Researcher: How does the starting nanobody sit on its target, a YwqK family antitoxin from a Bacteroidia bacterium?

The target sequence is: MHKILSISFLVLFALSANTHAQTFKVFKGDTINRTDADGEKQGEWRKYYKSDNLFTAGKFIDDVAIGDWKTYYESGEVSGTVTYSNNAKKIKQTSYYKSGEVKAKGNYIELKKDSLWTYYKPGNTLASIETYKLGEAHGPWKVYYANGQISLEEFYVEGDRQGAAFEYFKDGTKKSASNYVNDKLNGVFILYHTNGSIWKKGVYKSGLKQGVWVNHNLKGQKESEQVFKDGFPVEEPLNE

The starting nanobody is: EVQLVESGGGLVQAGGSLRLSCVASGIEIDQLILAWYRQPPGNERDWVATIFDSRIRYADSVKGRFTVSRDNAKNTLYLQMNSLEPEDTATYYCWDIMLLIWGQGTLVTVSS

The two are predicted to dock like this:
């Protein structure tokens, strides 16, 4: 916990009515929170909650945040580390729970999430793995149950689901297997019973059920079937 | 502790405008890196815009229609939404990047 004893200085030029002066504070003999005569932030900066507890600290050059910054919960624990690079166009972030366990990590490019993002629940358990390209979902996405088993995996291209996707029950057995083209179900689709046997199987085309759909009981035996054409059930099975 | 509270949502006709507010407490709003996100019904949260110091970045889907601004005296972030379309229907959230704190959200419904 930081209580900051600070002394603020306003440097005034004695020979003119000059209202443009740099500002700064002194902390333990060092100059901090400097704004130069051009109004740009320079050097070591500290920012505070309204309680005067430290929120974040790091450096500026010409109003651009540079290098490593630490952030803090109001209670004083480190809440994150942020590293600025490429003229603050790239931000590498790791965030923490108050326990010190990682909460999230990933990158921003131009203030947009980019590449791999990893999220955790308390107890150091994965919550999700998410891949971005300049703020859009792009690449693999995985979601996890609290017990550490994967619950969902999908793949994205430019914000749209593409290719195979799987859901899982908490015991790790498959719940569904599906296929996407441009965010629409397209191809083989399977739902499973909790015992791992197939419950429903059929095909989607452009988000619509197509062809023969078969239902199975818990013993894996065919129970019924229904033929679909462009999402609508038909009275007769396909003859070919 | 730090809190973010959104307001200003509601029902609006296509082509209309709304201004959303996000009020911060516990910290001066200009010390945060803040973003607007939206969650369409039944979908994941989508990024809308981010503000950091003097830099603002927008999602391609809202560029030219949405504007972010900040009023430090009121400790408030704004999202001005113009030329609204039905696909803009969502719950809009204010989010702090550094602490990963969400507001409660405010619902915007755009009808045709």
């Amino acid at each position: 916990m930081h209580k900051i004893l600070s002394i603020s200085f306003l440097v005034l030029f004695a020979l003119s009515a000059n209202t443009h002066a740099q500002t700064f504070k002194v902390f333990k003999g060092d100059t901090i929170n400097r704004t130069d005569a051009d109004g740009e932030k320079q050097g070591e900066w500290r920012k505070y909650y309204k309680s005067d507890n430290l929120f974040t600290a790091g450096k500026f050059i010409d109003d651009v945040a540079i290098g490593d910054w630490k952030t803090y919960y109001e209670s004083g624990e480190v809440s994150g580390t942020v590293t600025y690079s490429n003229n603050a166009k790239k931000i590498k972030q790791t965030s923490y729970y108050k326990s010190g366990e990682v909460k999230a990590k990933g990158n921003y490019i131009e203030l947009k999430k980019d590449s791999l993002w990893t999220y955790y629940k308390p107890g150091n358990t994965l919550a999700s793995i998410e891949t971005y390209k300049l703020g859009e979902a792009h690449g693999p996405w995985k979601v996890y149950y609290a017990n550490g088993q994967i619950s969902l995996e999908e793949f994205y291209v430019e914000g749209d689901r593409q290719g195979a996707a799987f859901e899982y029950f908490k015991d790790g057995t498959k719940k569904s297997a599906s296929n996407y083209v441009n965010d629409k179900l397209n191809g083989v689709f399977i739902l499973y019973h909790t015992n791992g046997s197939i419950w429903k199987k059929g095909v989607y085309k452009s988000g619509l059920k197509q062809g023969v759909w078969v239902n199975h009981n818990l013993k894996g035996q065919k129970e019924s079937e229904q033929v679909f054409k462009d999402g609508f059930p038909v009275e007769e099975p396909l003859n070919e | 502790e730090v809190q973010l509270v959104e307001s200003g949502g509601g029902l609006v006709q296509a082509g209309g405008s709304l201004r959303l507010s996000c009020v911060a407490s516990g910290i001066e709003i200009d010390q945060l890196i803040l973003a607007w996100y939206r969650q369409p019904p039944g979908n994941e949260r989508d990024w809308v815009a981010t503000i950091f110091d003097s830099r603002i970045r927008y999602a391609d889907s809202v560029k030219g229609r949405f504007t972010v601004s900040r009023d430090n005296a009121k400790n408030t972030l704004y999202l001005q939404m113009n030329s609204l379309e039905p696909e803009d229907t969502a719950t809009y959230y204010c989010w702090d990047i550094m602490l990963l704190i969400w507001g409660q959200g405010t619902l915007v419904t755009v009808s045709s």

Modeller: Every structure and outcome here is a computed prediction, and none comes from an assay. Numbering runs sequentially along each chain, with no antibody scheme. The nanobody's CDR1 lies against target K47, Y49, K50 and F55, while CDR2 meets target Y84, A88, E110 and L111. CDR3 rests on the target's strands, with a backbone hydrogen bond from binder I97 to target Q93.

Researcher: In CDR3, M98 packs against target F55, T56 and T71. What does M98L do?

Modeller: The calculation favors it, and it becomes the working design. Leucine keeps target F55 and T71 but leaves T56, and binder T50 loses a hydrogen bond to the backbone of target L111. The contacts don't explain the gain, though a less flexible hydrophobic side chain may cost less to hold in place.

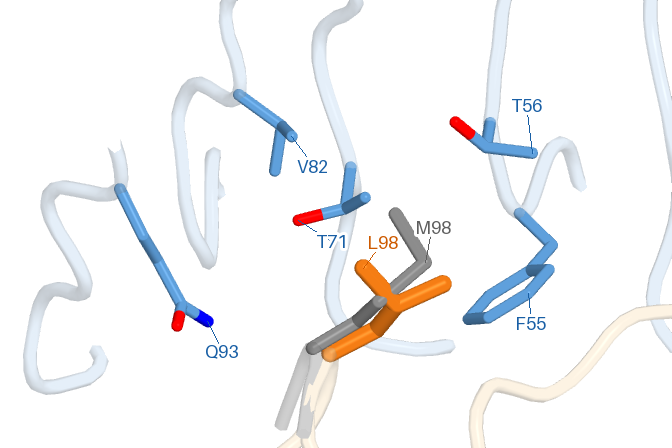
M98L beside target F55, T56 and T71, with the old side chain gray, the new one orange and target residues blue. Dashes in these pictures mark polar contacts in a single prediction; the text counts only contacts that most of the models share.

Researcher: What about F52I+Y58H+L100D? In CDR2, F52 rests on target Y84, I91 and L111, and Y58 grazes target K112. In CDR3, L100 lies against target S95 and K103.

Modeller: This variant is strongly disfavored and has no reliable pose. Losing an aromatic ring and putting a charge into a packed site could both hurt, but the effects can't be separated.

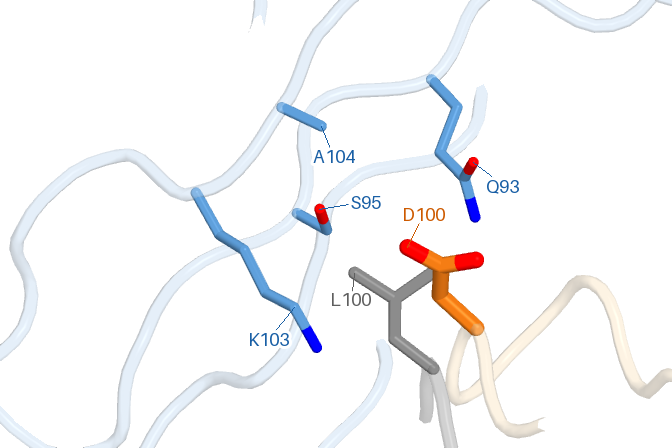
L100D with target Q93, S95, K103 and A104.

Researcher: R55 in CDR2 hydrogen-bonds to the backbone of target A88. How does R55M fare?

Modeller: It is predicted to bind more tightly and is carried forward. Methionine gives up that bond and packs on target L111. A neutral, flexible chain probably suits this leucine, and shedding a positive charge may help on a lysine-rich surface.

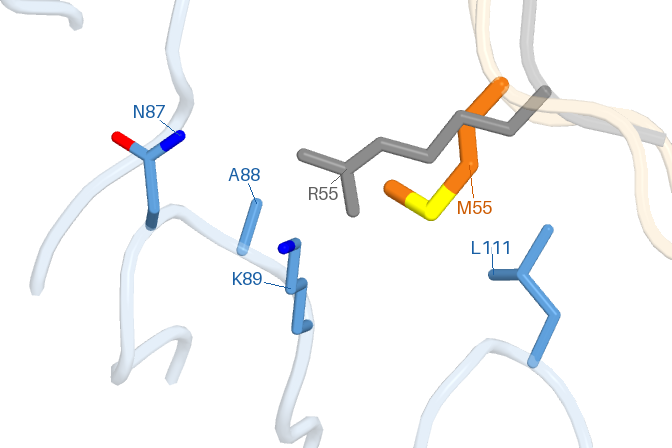
R55M with target A88, K89 and L111.

Researcher: Take L98K+L100Y in CDR3. L98 contacts target F55 and T71, and L100 contacts target S95 and K103.

Modeller: Predicted binding is much weaker, so both leucines stay. The tyrosine keeps the old partners and adds target A104 and Y119. The lysine still touches target F55 but sits near the like charge of target K47. That repulsion is a plausible cause, although the pair doesn't isolate it.

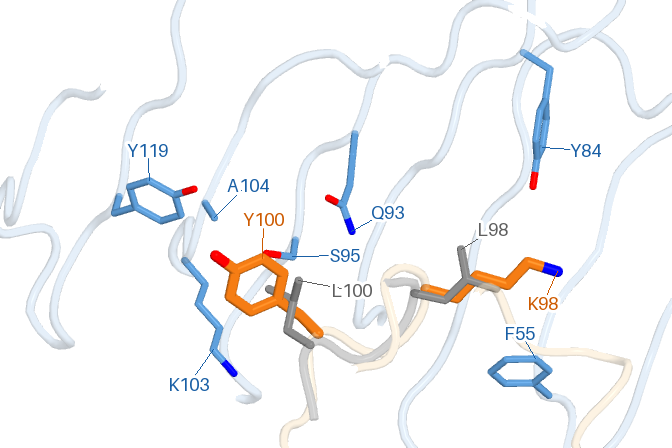
L98K+L100Y with target F55, S95, K103, A104 and Y119.

Researcher: And F52V alone, replacing the ring that sits on target Y84, I91 and L111?

Modeller: The calculation disfavors it heavily and finds no dependable pose. Valine is hydrophobic too, but its short, branched shape probably fits this patch poorly. We keep F52.

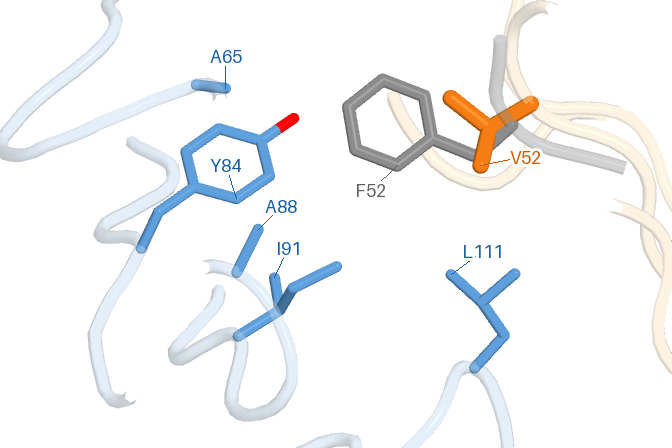
F52V with target Y84, I91 and L111.

Researcher: Consider G26Y+I27Q+W95F. In CDR1, G26 has a backbone-to-backbone hydrogen bond with target K50, and I27 packs on target Y49 and F55. W95 in CDR3 only brushes target Y108.

Modeller: The combination is favored, and all three enter the working design. Y26 keeps the backbone bond and lies against target Y49. Q27 still touches target F55 and hydrogen-bonds to the backbone of target Y48, while F95 has no lasting contact. Binder V2 shifts from target Y49 to E74, and binder Q31 and L98 loosen from target F55. The new CDR1 contacts may account for the gain, but no single mutation can be credited.

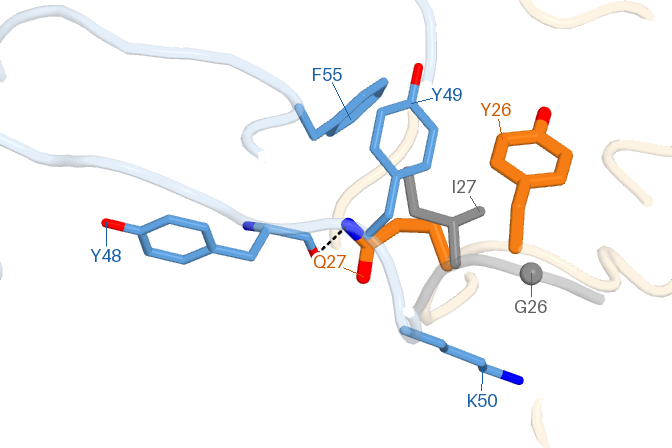
G26Y and I27Q with target Y48, Y49, K50 and F55.

Researcher: L98 now lightly touches target T71, S79, V82, Y84, Q93 and S95. What happens with L98K by itself?

Modeller: It is predicted to bind far more weakly, with no trustworthy pose, and is dropped. Lysine is therefore costly here even without L100Y. These uncharged neighbors probably offer too little compensation for a partly buried charge.

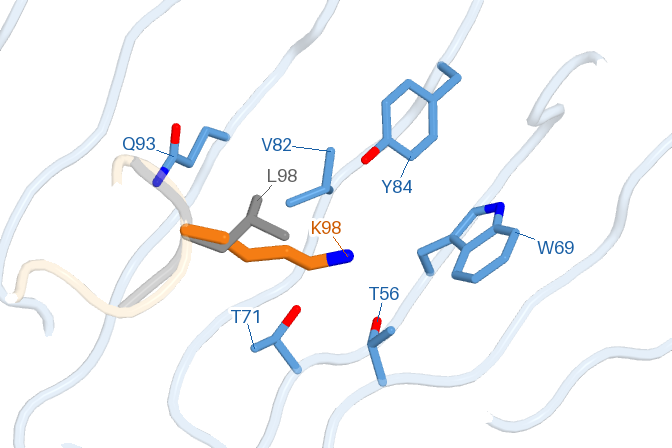
L98K laid onto the earlier design's pose, with target T71, V82, Y84 and Q93.

Researcher: How about Y26H+L32A+T50E? Y26 lies on target Y49 and bonds to the K50 backbone. L32 in CDR1 contacts target F55, and T50 in CDR2 contacts target L111.

Modeller: The set is sharply disfavored, and its placement is uncertain. Alanine would offer less to target F55, and glutamate would put a charge beside target L111, but any of the three could be responsible. None is kept.

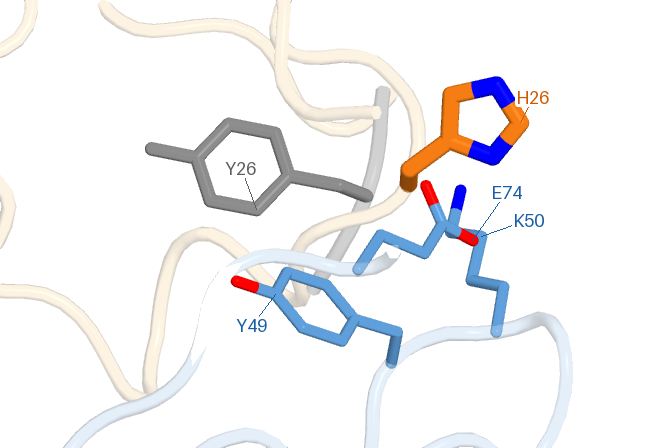
Y26H with target Y49, K50 and E74.

Researcher: E28 in CDR1 makes only glancing contact with target K50. What does E28F give?

Modeller: Much weaker predicted binding and no reliable pose, so E28 stays. So faint a contact doesn't explain the drop. The negative charge may matter near target K47 and K50, or the ring may disturb the loop.

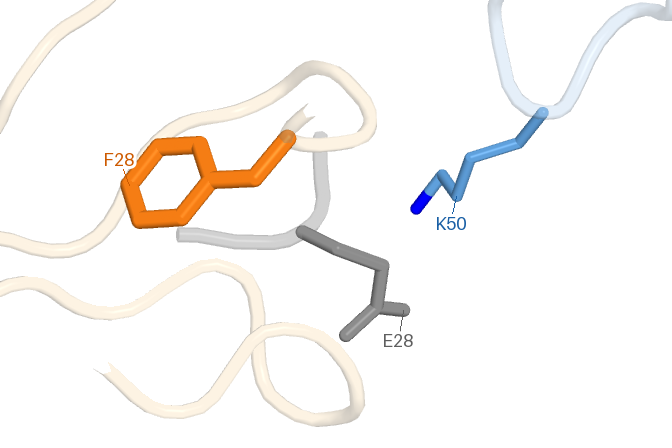
E28F with target K50.

Researcher: What of T50Y+L98F+L99F? T50 rests on target L111, L98 skims the strands around target V82, and its CDR3 neighbor L99 packs on target F55.

Modeller: This is strongly disfavored by the calculation, which can't place it with confidence. The larger rings may crowd the interface, though I can't say which is at fault. The working design is unchanged.

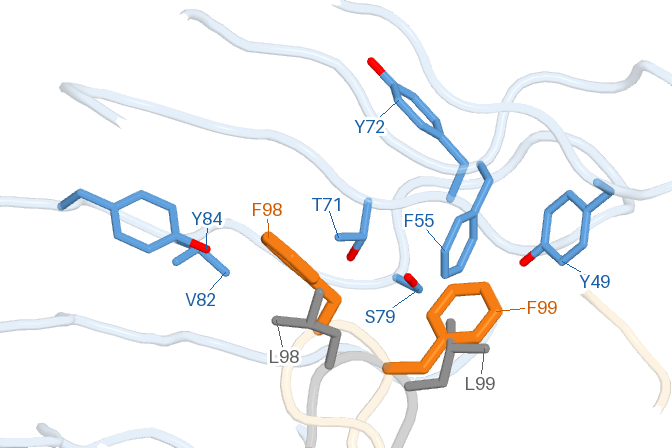
L98F and L99F with target F55, T71, V82 and Y84.

Researcher: F52G removes the side chain that meets target Y84, I91 and L111. What is the prediction?

Modeller: It is predicted to bind more weakly, so F52 remains. Glycine keeps only a trace of contact with target L111, and the lost packing likely explains the drop. Yet the penalty is smaller than valine's was in an earlier design, so size isn't everything. Branching near the backbone may carry its own cost.

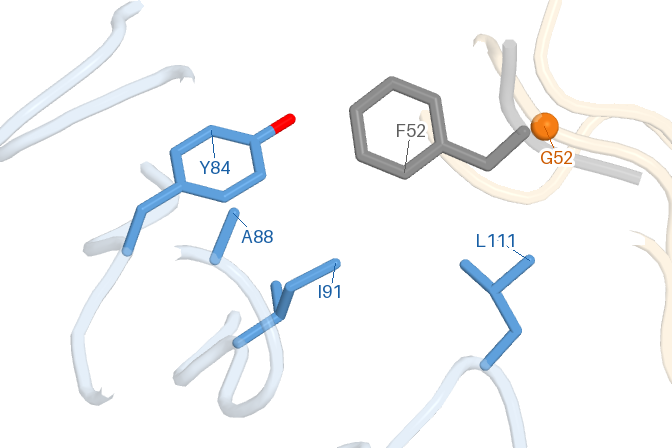
F52G with target Y84, I91 and L111.

Researcher: Take Y26N+R57S+L99I. Y26 contacts target Y49 and K50, and L99 contacts target F55. R57 in CDR2 lies along target E110, L111 and K112, forming a salt bridge with E110.

Modeller: The calculation disfavors it, and it is set aside. N26 keeps both partners and hydrogen-bonds to target E74. S57 trades the salt bridge for a bond to the target E110 backbone, and I99 stays on target F55. Binder V2 returns to target Y49, while binder E1 gains a backbone hydrogen bond to target E74 and a salt bridge with target K98. These added polar contacts may not repay subtler losses in fit, but the cause is unresolved.

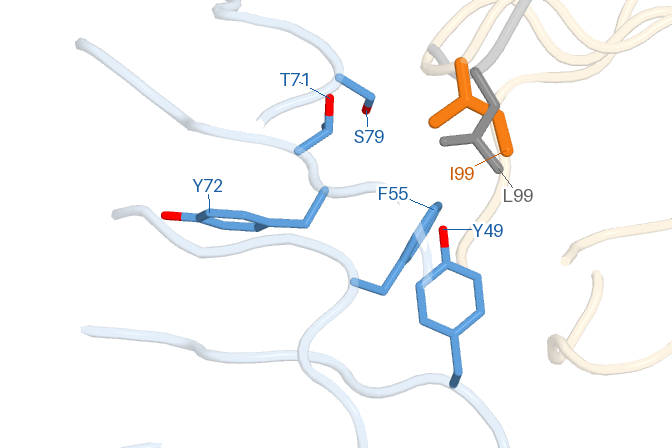
L99I with target Y49, F55 and T71.

Researcher: Q31 in CDR1 just grazes target K47 and F55. How does Q31Y compare?

Modeller: Predicted binding is essentially unchanged, and Q31 is retained. The tyrosine settles against target K47, but that contact alone seems to add little.

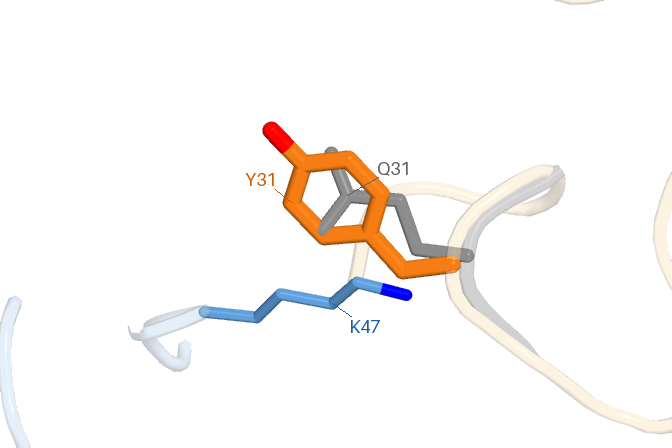
Q31Y with target K47.

Researcher: And L99V, where the leucine sits on target F55?

Modeller: Weaker binding is predicted, so we keep the leucine. Valine still touches target F55, and binder L98 now packs on target V82, so the contacts don't show an obvious loss. Leucine's reach and shape may fit best, consistent with the isoleucine and phenylalanine variants, although those carried other mutations.

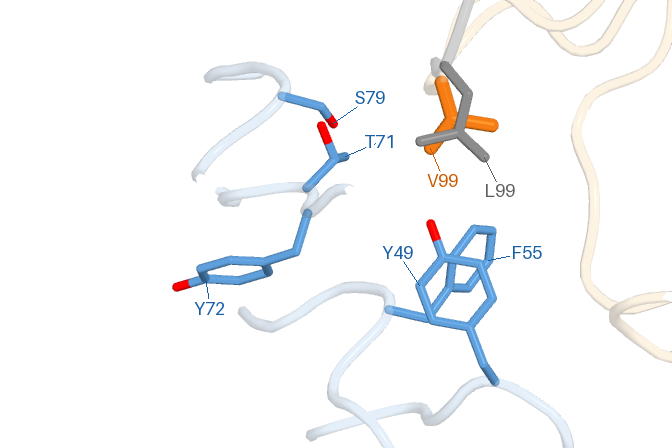
L99V with target Y49, F55 and T71.

Researcher: T50 packs against target L111. What does T50V do?

Modeller: It is heavily disfavored, with no dependable pose, and T50 stays. Valine nearly matches threonine in shape, which suggests that the hydroxyl matters, perhaps in organizing the loop. The working design's target contacts don't reveal that role.

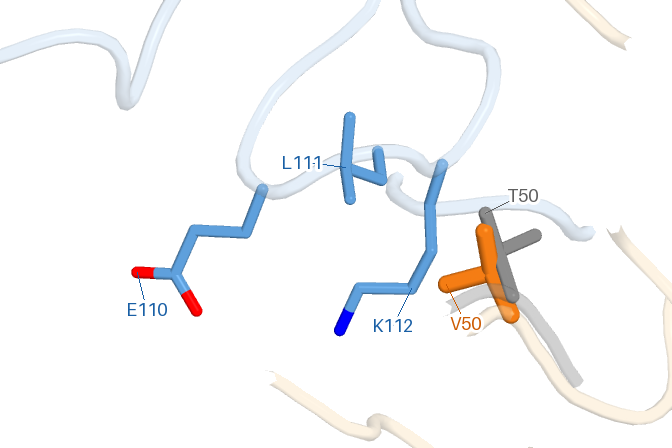
T50V with target E110, L111 and K112.

Researcher: What about Q31W+R57S? Q31 lightly touches target K47 and F55, while R57 has its salt bridge to target E110 and packs on L111 and K112.

Modeller: Together they are predicted to bind more tightly, and both join the working design. W31 spreads across target K41, W45, K47, T56, F60 and W69. S57 bonds to the target E110 backbone and still touches K112. Binder Q27 also gains packing on target K47, and binder E28 forms a salt bridge with it. The broad indole ring plausibly reaches an aromatic patch that tyrosine didn't. Still, neither mutation appears alone, and R57S was also part of a disfavored variant.

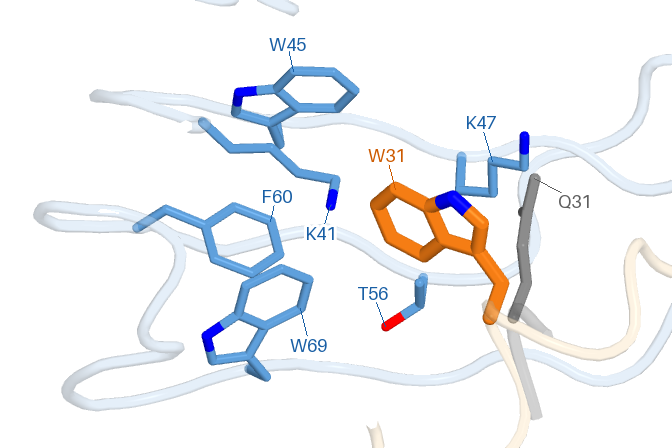
Q31W with target K41, W45, K47, T56, F60 and W69.

Researcher: Y58 in CDR2 makes faint contact with target K112. How does Y58F fare?

Modeller: The calculation rates it about the same, so Y58 is kept. Phenylalanine grazes target K112 just as lightly, suggesting that the hydroxyl contributes little.

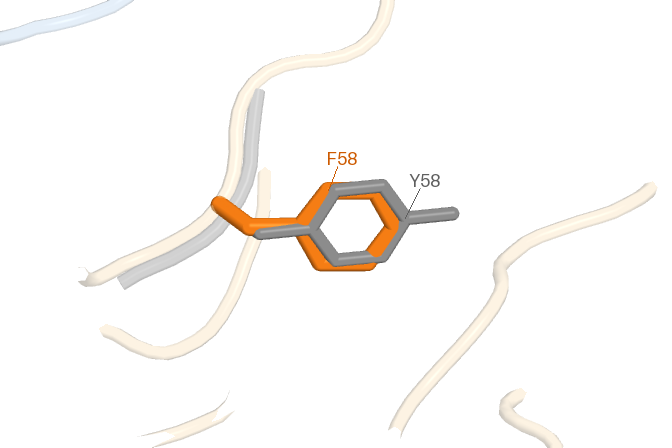
Y58F, with no target residue close enough to be drawn.

Researcher: Which design comes out best overall?

Modeller: The one carrying G26Y+I27Q+Q31W+R55M+R57S+W95F+M98L. It is predicted to bind far more tightly than the start, and its modelled interface is confident.

Its sequence is: EVQLVESGGGLVQAGGSLRLSCVASYQEIDWLILAWYRQPPGNERDWVATIFDSMISYADSVKGRFTVSRDNAKNTLYLQMNSLEPEDTATYYCFDILLLIWGQGTLVTVSS

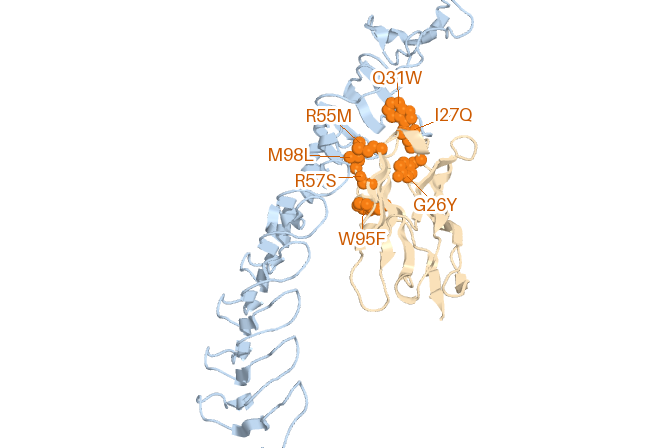
The whole final complex, with the target pale blue, the binder pale orange and side chains that differ from the start as orange spheres.

Researcher: So what does this target want from a binder?

Modeller: The predictions favor well-fitted hydrophobic side chains supported by backbone hydrogen bonds. In CDR1, they favor W31 on the patch around target W45, F60 and W69, Y26 on target Y49, and Q27 bonding to the target Y48 backbone, though each arrived with other mutations. They also favor keeping the acidic E28 near target K47.

In CDR2, the preference is for aromatic F52 against target Y84, I91 and L111, with neutral M55 and hydroxyl-bearing T50 beside that same leucine. The salt bridge from binder position 57 appears dispensable. In CDR3, I97 holds its backbone bond to target Q93, L98 sits on target V82, L99 on target F55, and L100 on target S95 and K103.

The calculation argues against lysine at binder position 98, valine at 50, 52 or 99, glycine at 52, and phenylalanine at 28. It also disfavors putting aromatic rings at 50, 98 and 99 together.